Nanobody side chains against a MADF domain

The site on this MADF domain-containing protein from Obtectomera poses a mixed chemical problem. Its helices place aromatic and aliphatic side chains beside several arginines, and a neighboring loop carries a tyrosine among charged residues. A binder has to cover nonpolar surface while leaving the nearby charges with either a partner or access to water. The binder here is a 123-residue nanobody.

Target sequence: MWSNARELEFLEAYQRESILWNPKDARYKDKQLVHDAWLRISSDLDIPVEELKKKRDSLLATYRNHRRKVRLSLQSGAGAGSVYKPFWFAYDCMNSFLHDAVTSRKTLNTDTQVTKYLFPYMKPLI

Starting nanobody: QVQLQESGGGLVQAGGSLRLSCTASGRTFSDYDMGWFRQAPGKEREFVATVSSGRGITDYADSVKGRFTISRDNAKNTVYLQMNSLKPEDTAVYYCAAAELLGGEDPTAYDYWGQGTQVTVSS

Folding the sequences together gives this model.
Amino acid sequence: MWSNARELEFLEAYQRESILWNPKDARYKDKQLVHDAWLRISSDLDIPVEELKKKRDSLLATYRNHRRKVRLSLQSGAGAGSVYKPFWFAYDCMNSFLHDAVTSRKTLNTDTQVTKYLFPYMKPLI
Amino acid sequence: QVQLQESGGGLVQAGGSLRLSCTASGRTFSDYDMGWFRQAPGKEREFVATVSSGRGITDYADSVKGRFTISRDNAKNTVYLQMNSLKPEDTAVYYCAAAELLGGEDPTAYDYWGQGTQVTVSS
Repeated sequence: MWSNARELEFLEAYQRESILWNPKDARYKDKQLVHDAWLRISSDLDIPVEELKKKRDSLLATYRNHRRKVRLSLQSGAGAGSVYKPFWFAYDCMNSFLHDAVTSRKTLNTDTQVTKYLFPYMKPLI
Repeated sequence: QVQLQESGGGLVQAGGSLRLSCTASGRTFSDYDMGWFRQAPGKEREFVATVSSGRGITDYADSVKGRFTISRDNAKNTVYLQMNSLKPEDTAVYYCAAAELLGGEDPTAYDYWGQGTQVTVSS
């Protein structure tokens, strides 16, 4: 049985295993390393790998739906005040690491993007 | 936003070969995980092959391993499916698909789809 707190705990562990989600990682989708990563998450959370993969799929499906709505609201010319803002407890967490994974990027980072998403009370450096 | 266009389908004798191509419009092709799926009449769409963004890690359905090879050419915005040792059961409409996030065997992960190209393998 999954609470929001347990789902966020899973997302933290999932985020640490960049080979599962980051195409910029040199070992992305390496079959043995993927297997080992799931075993580490399973051990840390005491949840079977099969259940973890089902939860991953559910969270990604929800995230993709929210991300699509945001994208469509920006393209529709809805105006700044009408941009879709997801009301879902996991959106900011998932977007904080998946946003960069889905964009065409050099590995060079600017200094403030993660801080905005994870620590919204902190002011970005200008 | 990407638009996908397949080509290379046709009629071929069992044991023969075909090469499918899928050309993508847009500047972000290299960021997508790409896949090939197929659908025979009266059957559900099934996974054939995928190639990741980044390193180009490939995976295949068991039914095509050793016979089909997926590849990509990011300079030409093109993904290929080389199909060898074709069997009548490979007869289907073949679809190219692109995923912005974590493509794989699951067709619901794919955001963009081509129109499909018919492959018919006669016995």

All structures and effects on binding are computed estimates, and none has been tested by experiment. Numbering runs sequentially along each chain and follows no antibody scheme. Each step is made on the best design so far, called the reference, and is compared with it.

In the starting model, the binder's CDR1 and CDR2 mainly face the target loop around Y28 and K29. CDR3 touches that loop too, and extends across the target's helices from W21 and L60 to R67 and R71.

Step 1 is E100D, in CDR3. The variant is predicted to bind the target worse. In the reference, the binder's E100 forms salt bridges with R67 and R71 on a target helix. Aspartate keeps the negative charge but is one methylene shorter, and the variant cannot be placed reliably on the target. A reasonable inference is that the carboxylate needs the length of glutamate to reach these arginines. E100 stays.

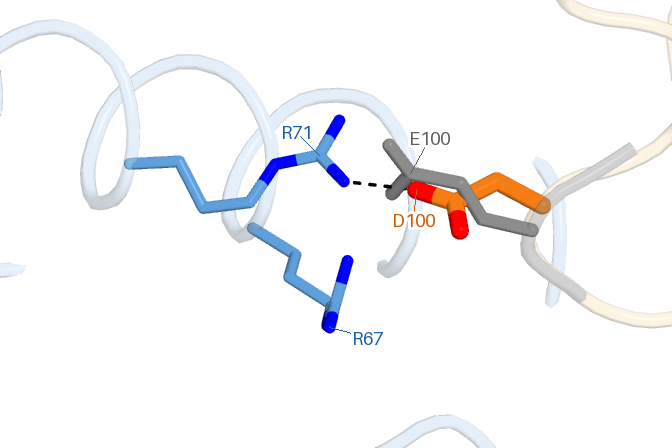
E100D beside target R67 and R71, with the old side chain in gray, the new one in orange and target residues in blue. Each close-up shows one of several predicted models, with close polar atoms joined by dashes; a bond that most other predictions lack is treated as absent in the text.

Step 2 is T58W+E100N. Introduced into the reference, the pair produces a predicted loss in binding. The binder's T58, in CDR2, only grazes target K31, and tryptophan adds a large ring there. Asparagine at 100 gives up both the charge and the length that served R67 and R71. No dependable complex emerges. The loss fits step 1, although the tryptophan may share the blame, and neither swap is kept.

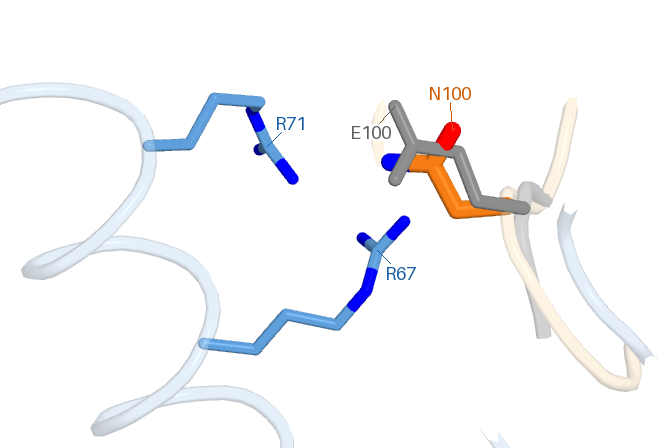
E100N near target R67 and R71, with the variant laid onto the earlier design's pose.

Step 3 is L102K+A109V, both in CDR3. The expected consequence is greatly weakened binding. The binder's L102 rests against target W21, Y28 and L60, a largely nonpolar patch, while A109 has only a marginal contact with target R64. The variant's position on the target is uncertain. Putting a charged amine on that patch would probably cost hydration with little in return, but the valine's share is unknown. Both swaps are dropped.

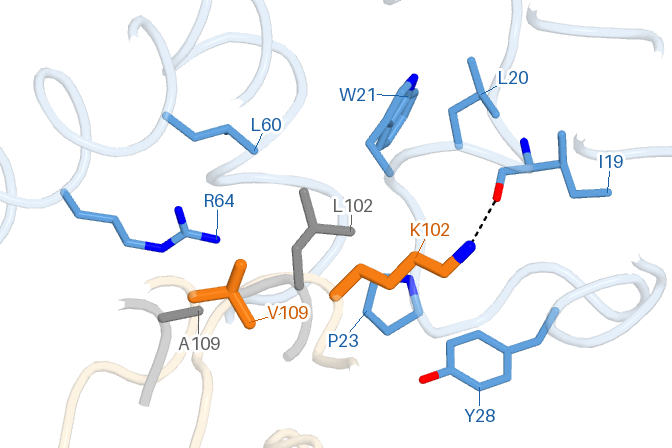
L102K+A109V, with target residues including W21, Y28, L60 and R64.

Step 4 is R55W, in CDR2. The variant is predicted to bind far worse. The binder's R55 lies against target A26 and hydrogen bonds to its backbone. Tryptophan is also large, but its rigid, neutral ring is a poor stand-in for a flexible chain tipped with hydrogen bond donors. The model finds no settled binding arrangement, which suggests that this edge of the target loop calls for polar reach more than bulk. R55 stays.

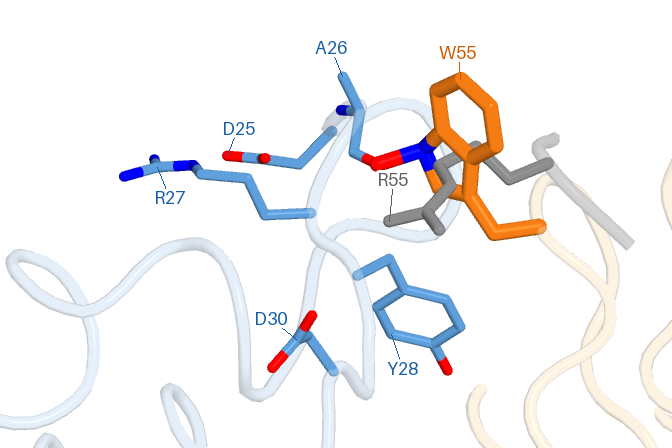
R55W beside the target loop, including A26, R27, Y28 and D30.

Step 5 is R55K+L101F. In the reference, these swaps produce a large predicted loss in binding. Lysine keeps the positive charge at 55 but lacks the flat guanidinium group of the arginine that meets target A26. The binder's L101, in CDR3, nestles against target Y63, L98 and V102, and its backbone hydrogen bonds to R64. Phenylalanine is just as nonpolar but larger and flatter. With no trustworthy model of the complex, either change could be responsible, and neither is carried forward.

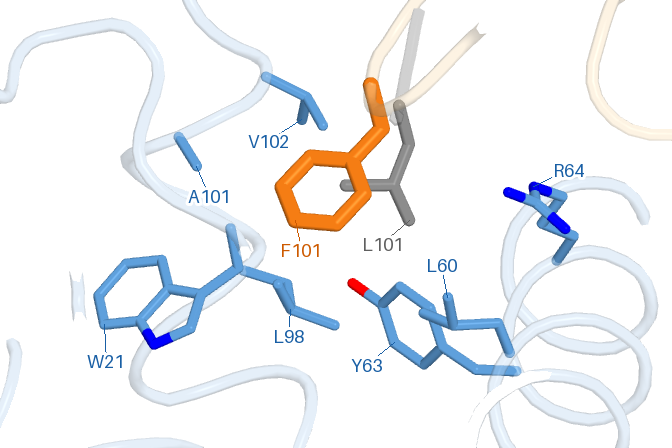
L101F among target Y63, R64, L98 and V102, with the variant laid onto the earlier design's pose.

Step 6 is D31Y+L101W. The computed consequence is much weaker binding. The binder's D31, in CDR1, touches and hydrogen bonds to target S104, and tyrosine replaces its small carboxylate with a bulky ring. Tryptophan at 101 asks for still more room than phenylalanine among Y63, L98 and V102. Again the binding geometry is unresolved. Crowding at 101 is plausible but cannot be separated from the change at 31, so the reference stands.

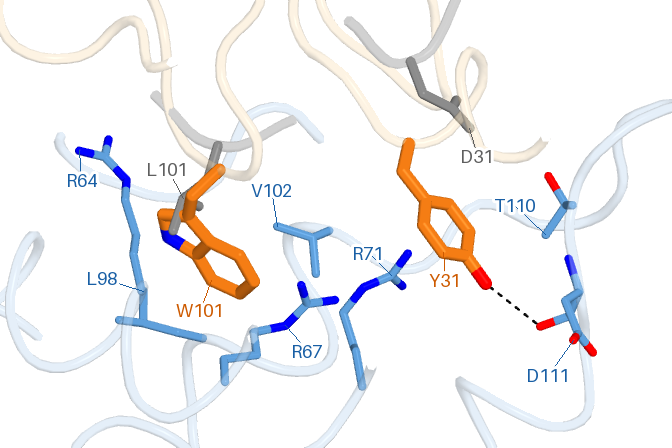
D31Y+L101W, with target residues including R64, R67, L98 and V102.

Step 7 is D31V alone. The variant is expected to bind worse. Valine is near aspartate in size, but its side chain cannot hydrogen bond to target S104, and the variant has no well-defined placement. In this design, then, position 31 seems to benefit from a small polar group, a reading that also fits step 6. D31 is retained.

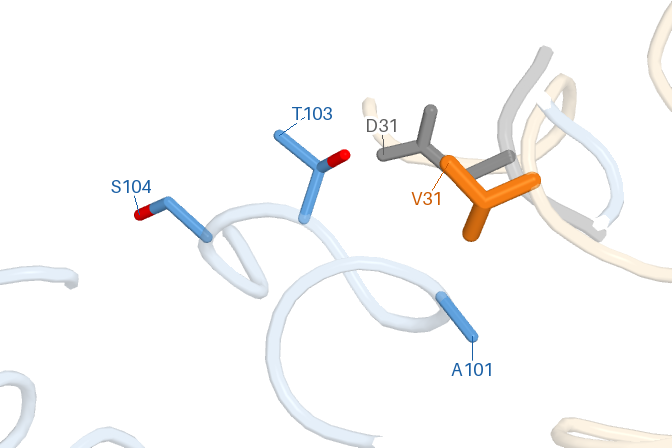
D31V near target A101, T103 and S104.

Step 8 is G103E, in CDR3. Added to the reference, it produces a predicted loss in binding. The binder's G103 hydrogen bonds to target K29 through its own backbone. A glutamate beside a lysine might look attractive, yet no reliable complex results. Glycine may be needed to let the main chain bend or approach closely here, though the contacts alone do not establish this. G103 stays.

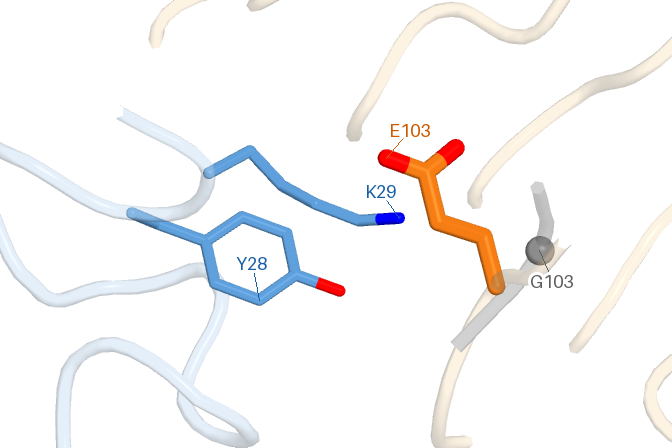
G103E beside target Y28 and K29.

Step 9 is T58R+G104L. The predicted consequence is greatly strengthened binding. Where the binder's T58 only brushed target K31, R58 makes a hydrogen bond to it through the binder backbone. In CDR3, G104 had little contact with target K29, whereas L104 lies against R56 on a target helix. The binder's D31 also picks up contact with target R105.

Leucine can cover the hydrocarbon stem of an arginine while leaving its charged tip in water, which may be what helps at 104. The new bond at 58 uses the main chain, so it does not show a need for arginine itself. Neither swap can be credited alone, and both enter the new reference.

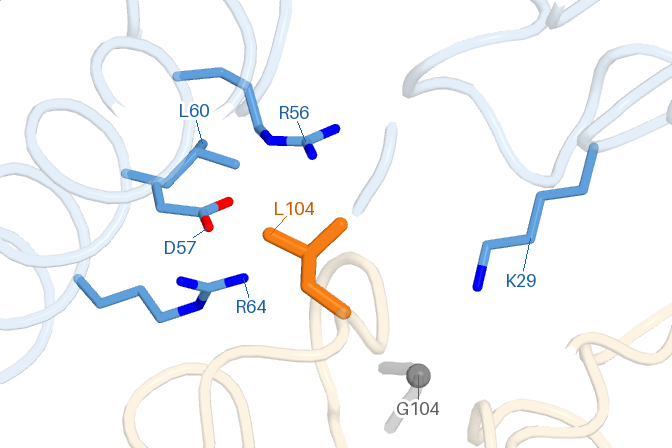
G104L with target K29, R56, D57, L60 and R64.

Step 10 is L102I. The variant is predicted to bind the target better. In the current reference, the binder's L102 contacts target W21 and Y28, and its backbone hydrogen bonds to R64. I102 keeps W21 and the backbone bond, and exchanges Y28 for L60. Elsewhere, the binder's D31 loses its contact and salt bridge with target R105, so the gain comes despite a lost ion pair. Isoleucine is as nonpolar as leucine but branches nearer the backbone, and that shape may suit the patch better. I102 joins the reference.

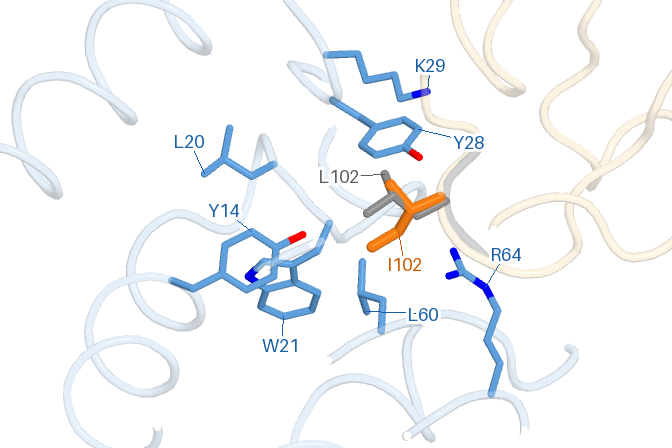
L102I among target residues including W21, Y28, L60 and R64.

Step 11 is L104F. Introduced into the reference, it produces a large predicted loss in binding. The binder's L104 touches target R56, and F104 keeps that contact while spreading onto D57 and L60. The added contacts do not explain the result. The ring may crowd the helix or screen the D57 carboxylate from water, but either way, touching more of the target does not guarantee a better fit. L104 stays.

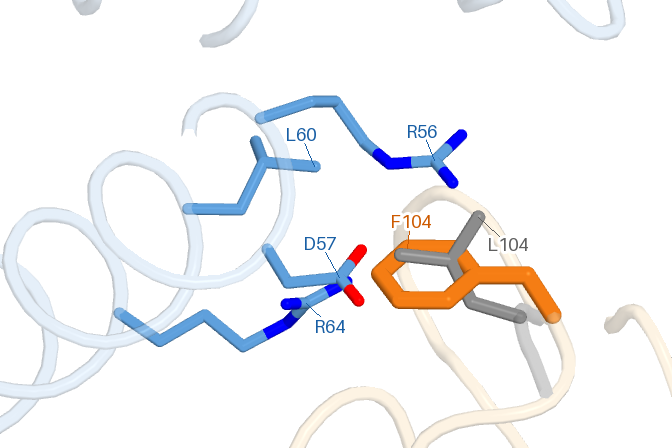
L104F against target R56, D57, L60 and R64.

Step 12 is E100Y. The modeled consequence is sharply weakened binding. Tyrosine has length and can stack with arginines, but it offers no negative charge to target R67 and R71, and the variant finds no convincing fit. Aspartate has charge without length, tyrosine has length without charge, and asparagine has neither. Together they suggest that this position needs both. E100 is kept.

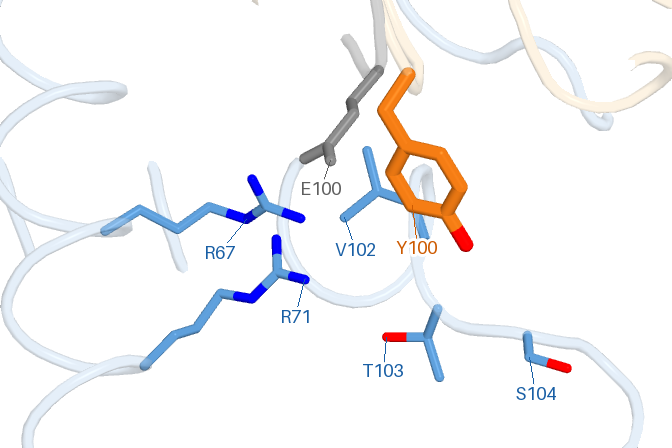
E100Y near target R67 and R71, with the variant laid onto the earlier design's pose.

Step 13 is R55S+R58G. The variant is predicted to bind far worse. In the reference, the binder's R55 hydrogen bonds to the backbone of target A26 and by now also forms a salt bridge with D30, while R58 holds its backbone bond to K31. The variant docks differently: S55 makes a backbone hydrogen bond to target D57, and G58 has no persistent partner. Removing these arginines appears to release CDR2 from the target loop, although their separate roles are unresolved. Both are retained.

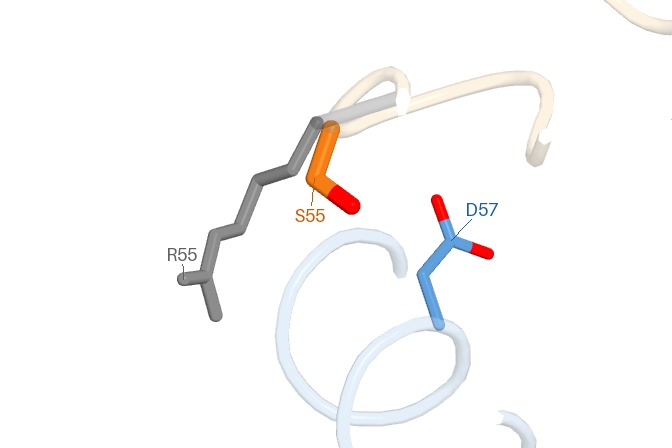
R55S near target D57, with the old binder laid onto the new pose.

Step 14 is D33L, in CDR1. Placed in the reference, it produces a large predicted loss in binding. The binder's D33 lies against target Y28, hydrogen bonds to it and forms a salt bridge with K29. Leucine has a similar branched outline but can make neither polar interaction, and its complex cannot be modeled with confidence. Shape alone seems insufficient here, and D33 stays.

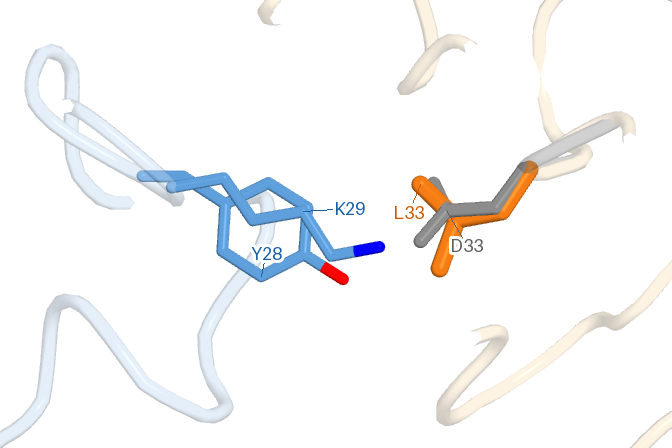
D33L beside target Y28 and K29, with the variant laid onto the earlier design's pose.

Step 15 is S53F+L101Y. The expected consequence is much weaker binding. The binder's S53, in CDR2, only skims target P23 and Y28, and phenylalanine would need considerably more space there. Tyrosine at 101 brings a ring and a hydroxyl to the spot leucine fills among Y63, L98 and V102. No clear docking arrangement emerges. Every aromatic tried at 101 accompanies a large predicted loss, but always with a second swap, so the case against rings there is suggestive only. The reference is unchanged.

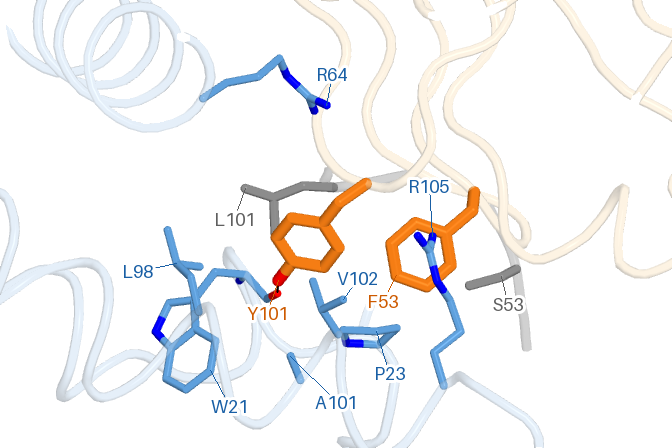
S53F+L101Y, with target residues including P23, R64, L98 and V102.

Step 16 is D33N. The variant is predicted to bind far worse. Asparagine nearly matches aspartate in size and could in principle still hydrogen bond to target Y28, but it cannot form the salt bridge with K29. Its placement on the target is unreliable, as with leucine. Both replacements remove the negative charge, which points to that charge as the important feature. D33 is kept.

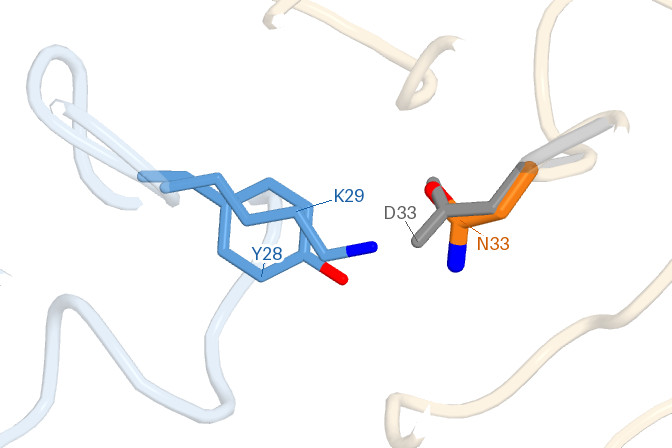
D33N beside target Y28 and K29, with the variant laid onto the earlier design's pose.

The best design overall is the step 10 reference, carrying T58R+L102I+G104L. It is predicted to bind far better than the starting nanobody, with moderate confidence in the modeled interface.

Final nanobody: QVQLQESGGGLVQAGGSLRLSCTASGRTFSDYDMGWFRQAPGKEREFVATVSSGRGIRDYADSVKGRFTISRDNAKNTVYLQMNSLKPEDTAVYYCAAAELIGLEDPTAYDYWGQGTQVTVSS

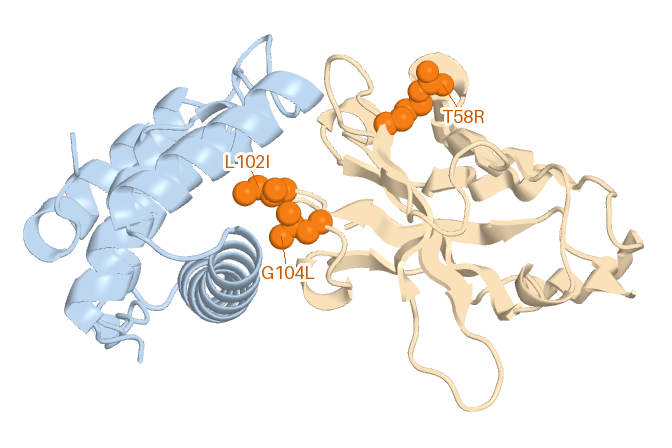
The whole final complex, with the target in pale blue, the binder in pale orange and the side chains that differ from the start as orange spheres.

The predictions favor a binder that meets this target with aliphatic side chains in CDR3 and well-placed charges on either side. The nonpolar center is the binder's L101 against target Y63, L98 and V102, I102 against W21 and L60, and L104 against R56. Backbone hydrogen bonds from 101 and 102 to target R64, and from G103 to K29, support it. On one side, position 100 favors glutamate, long and negative, for target R67 and R71. On the other, position 33 favors aspartate for Y28 and K29, and position 55 favors arginine for A26 and D30. The binder's S52, I57 and R58 complete the hold on the target loop, though none is varied alone.

The predictions argue against shortening or neutralizing E100, removing the charge of D33, replacing G103 with glutamate, or putting a large ring at 55 or 104. Valine at 31 is disfavored in the starting design, although D31 is not among the final contacts. Aromatics at 101 and lysine at 102 look unfavorable too, on the weaker evidence of paired swaps. The binder's D106 remains against the like-charged target D57, a possible repulsion that no step examines.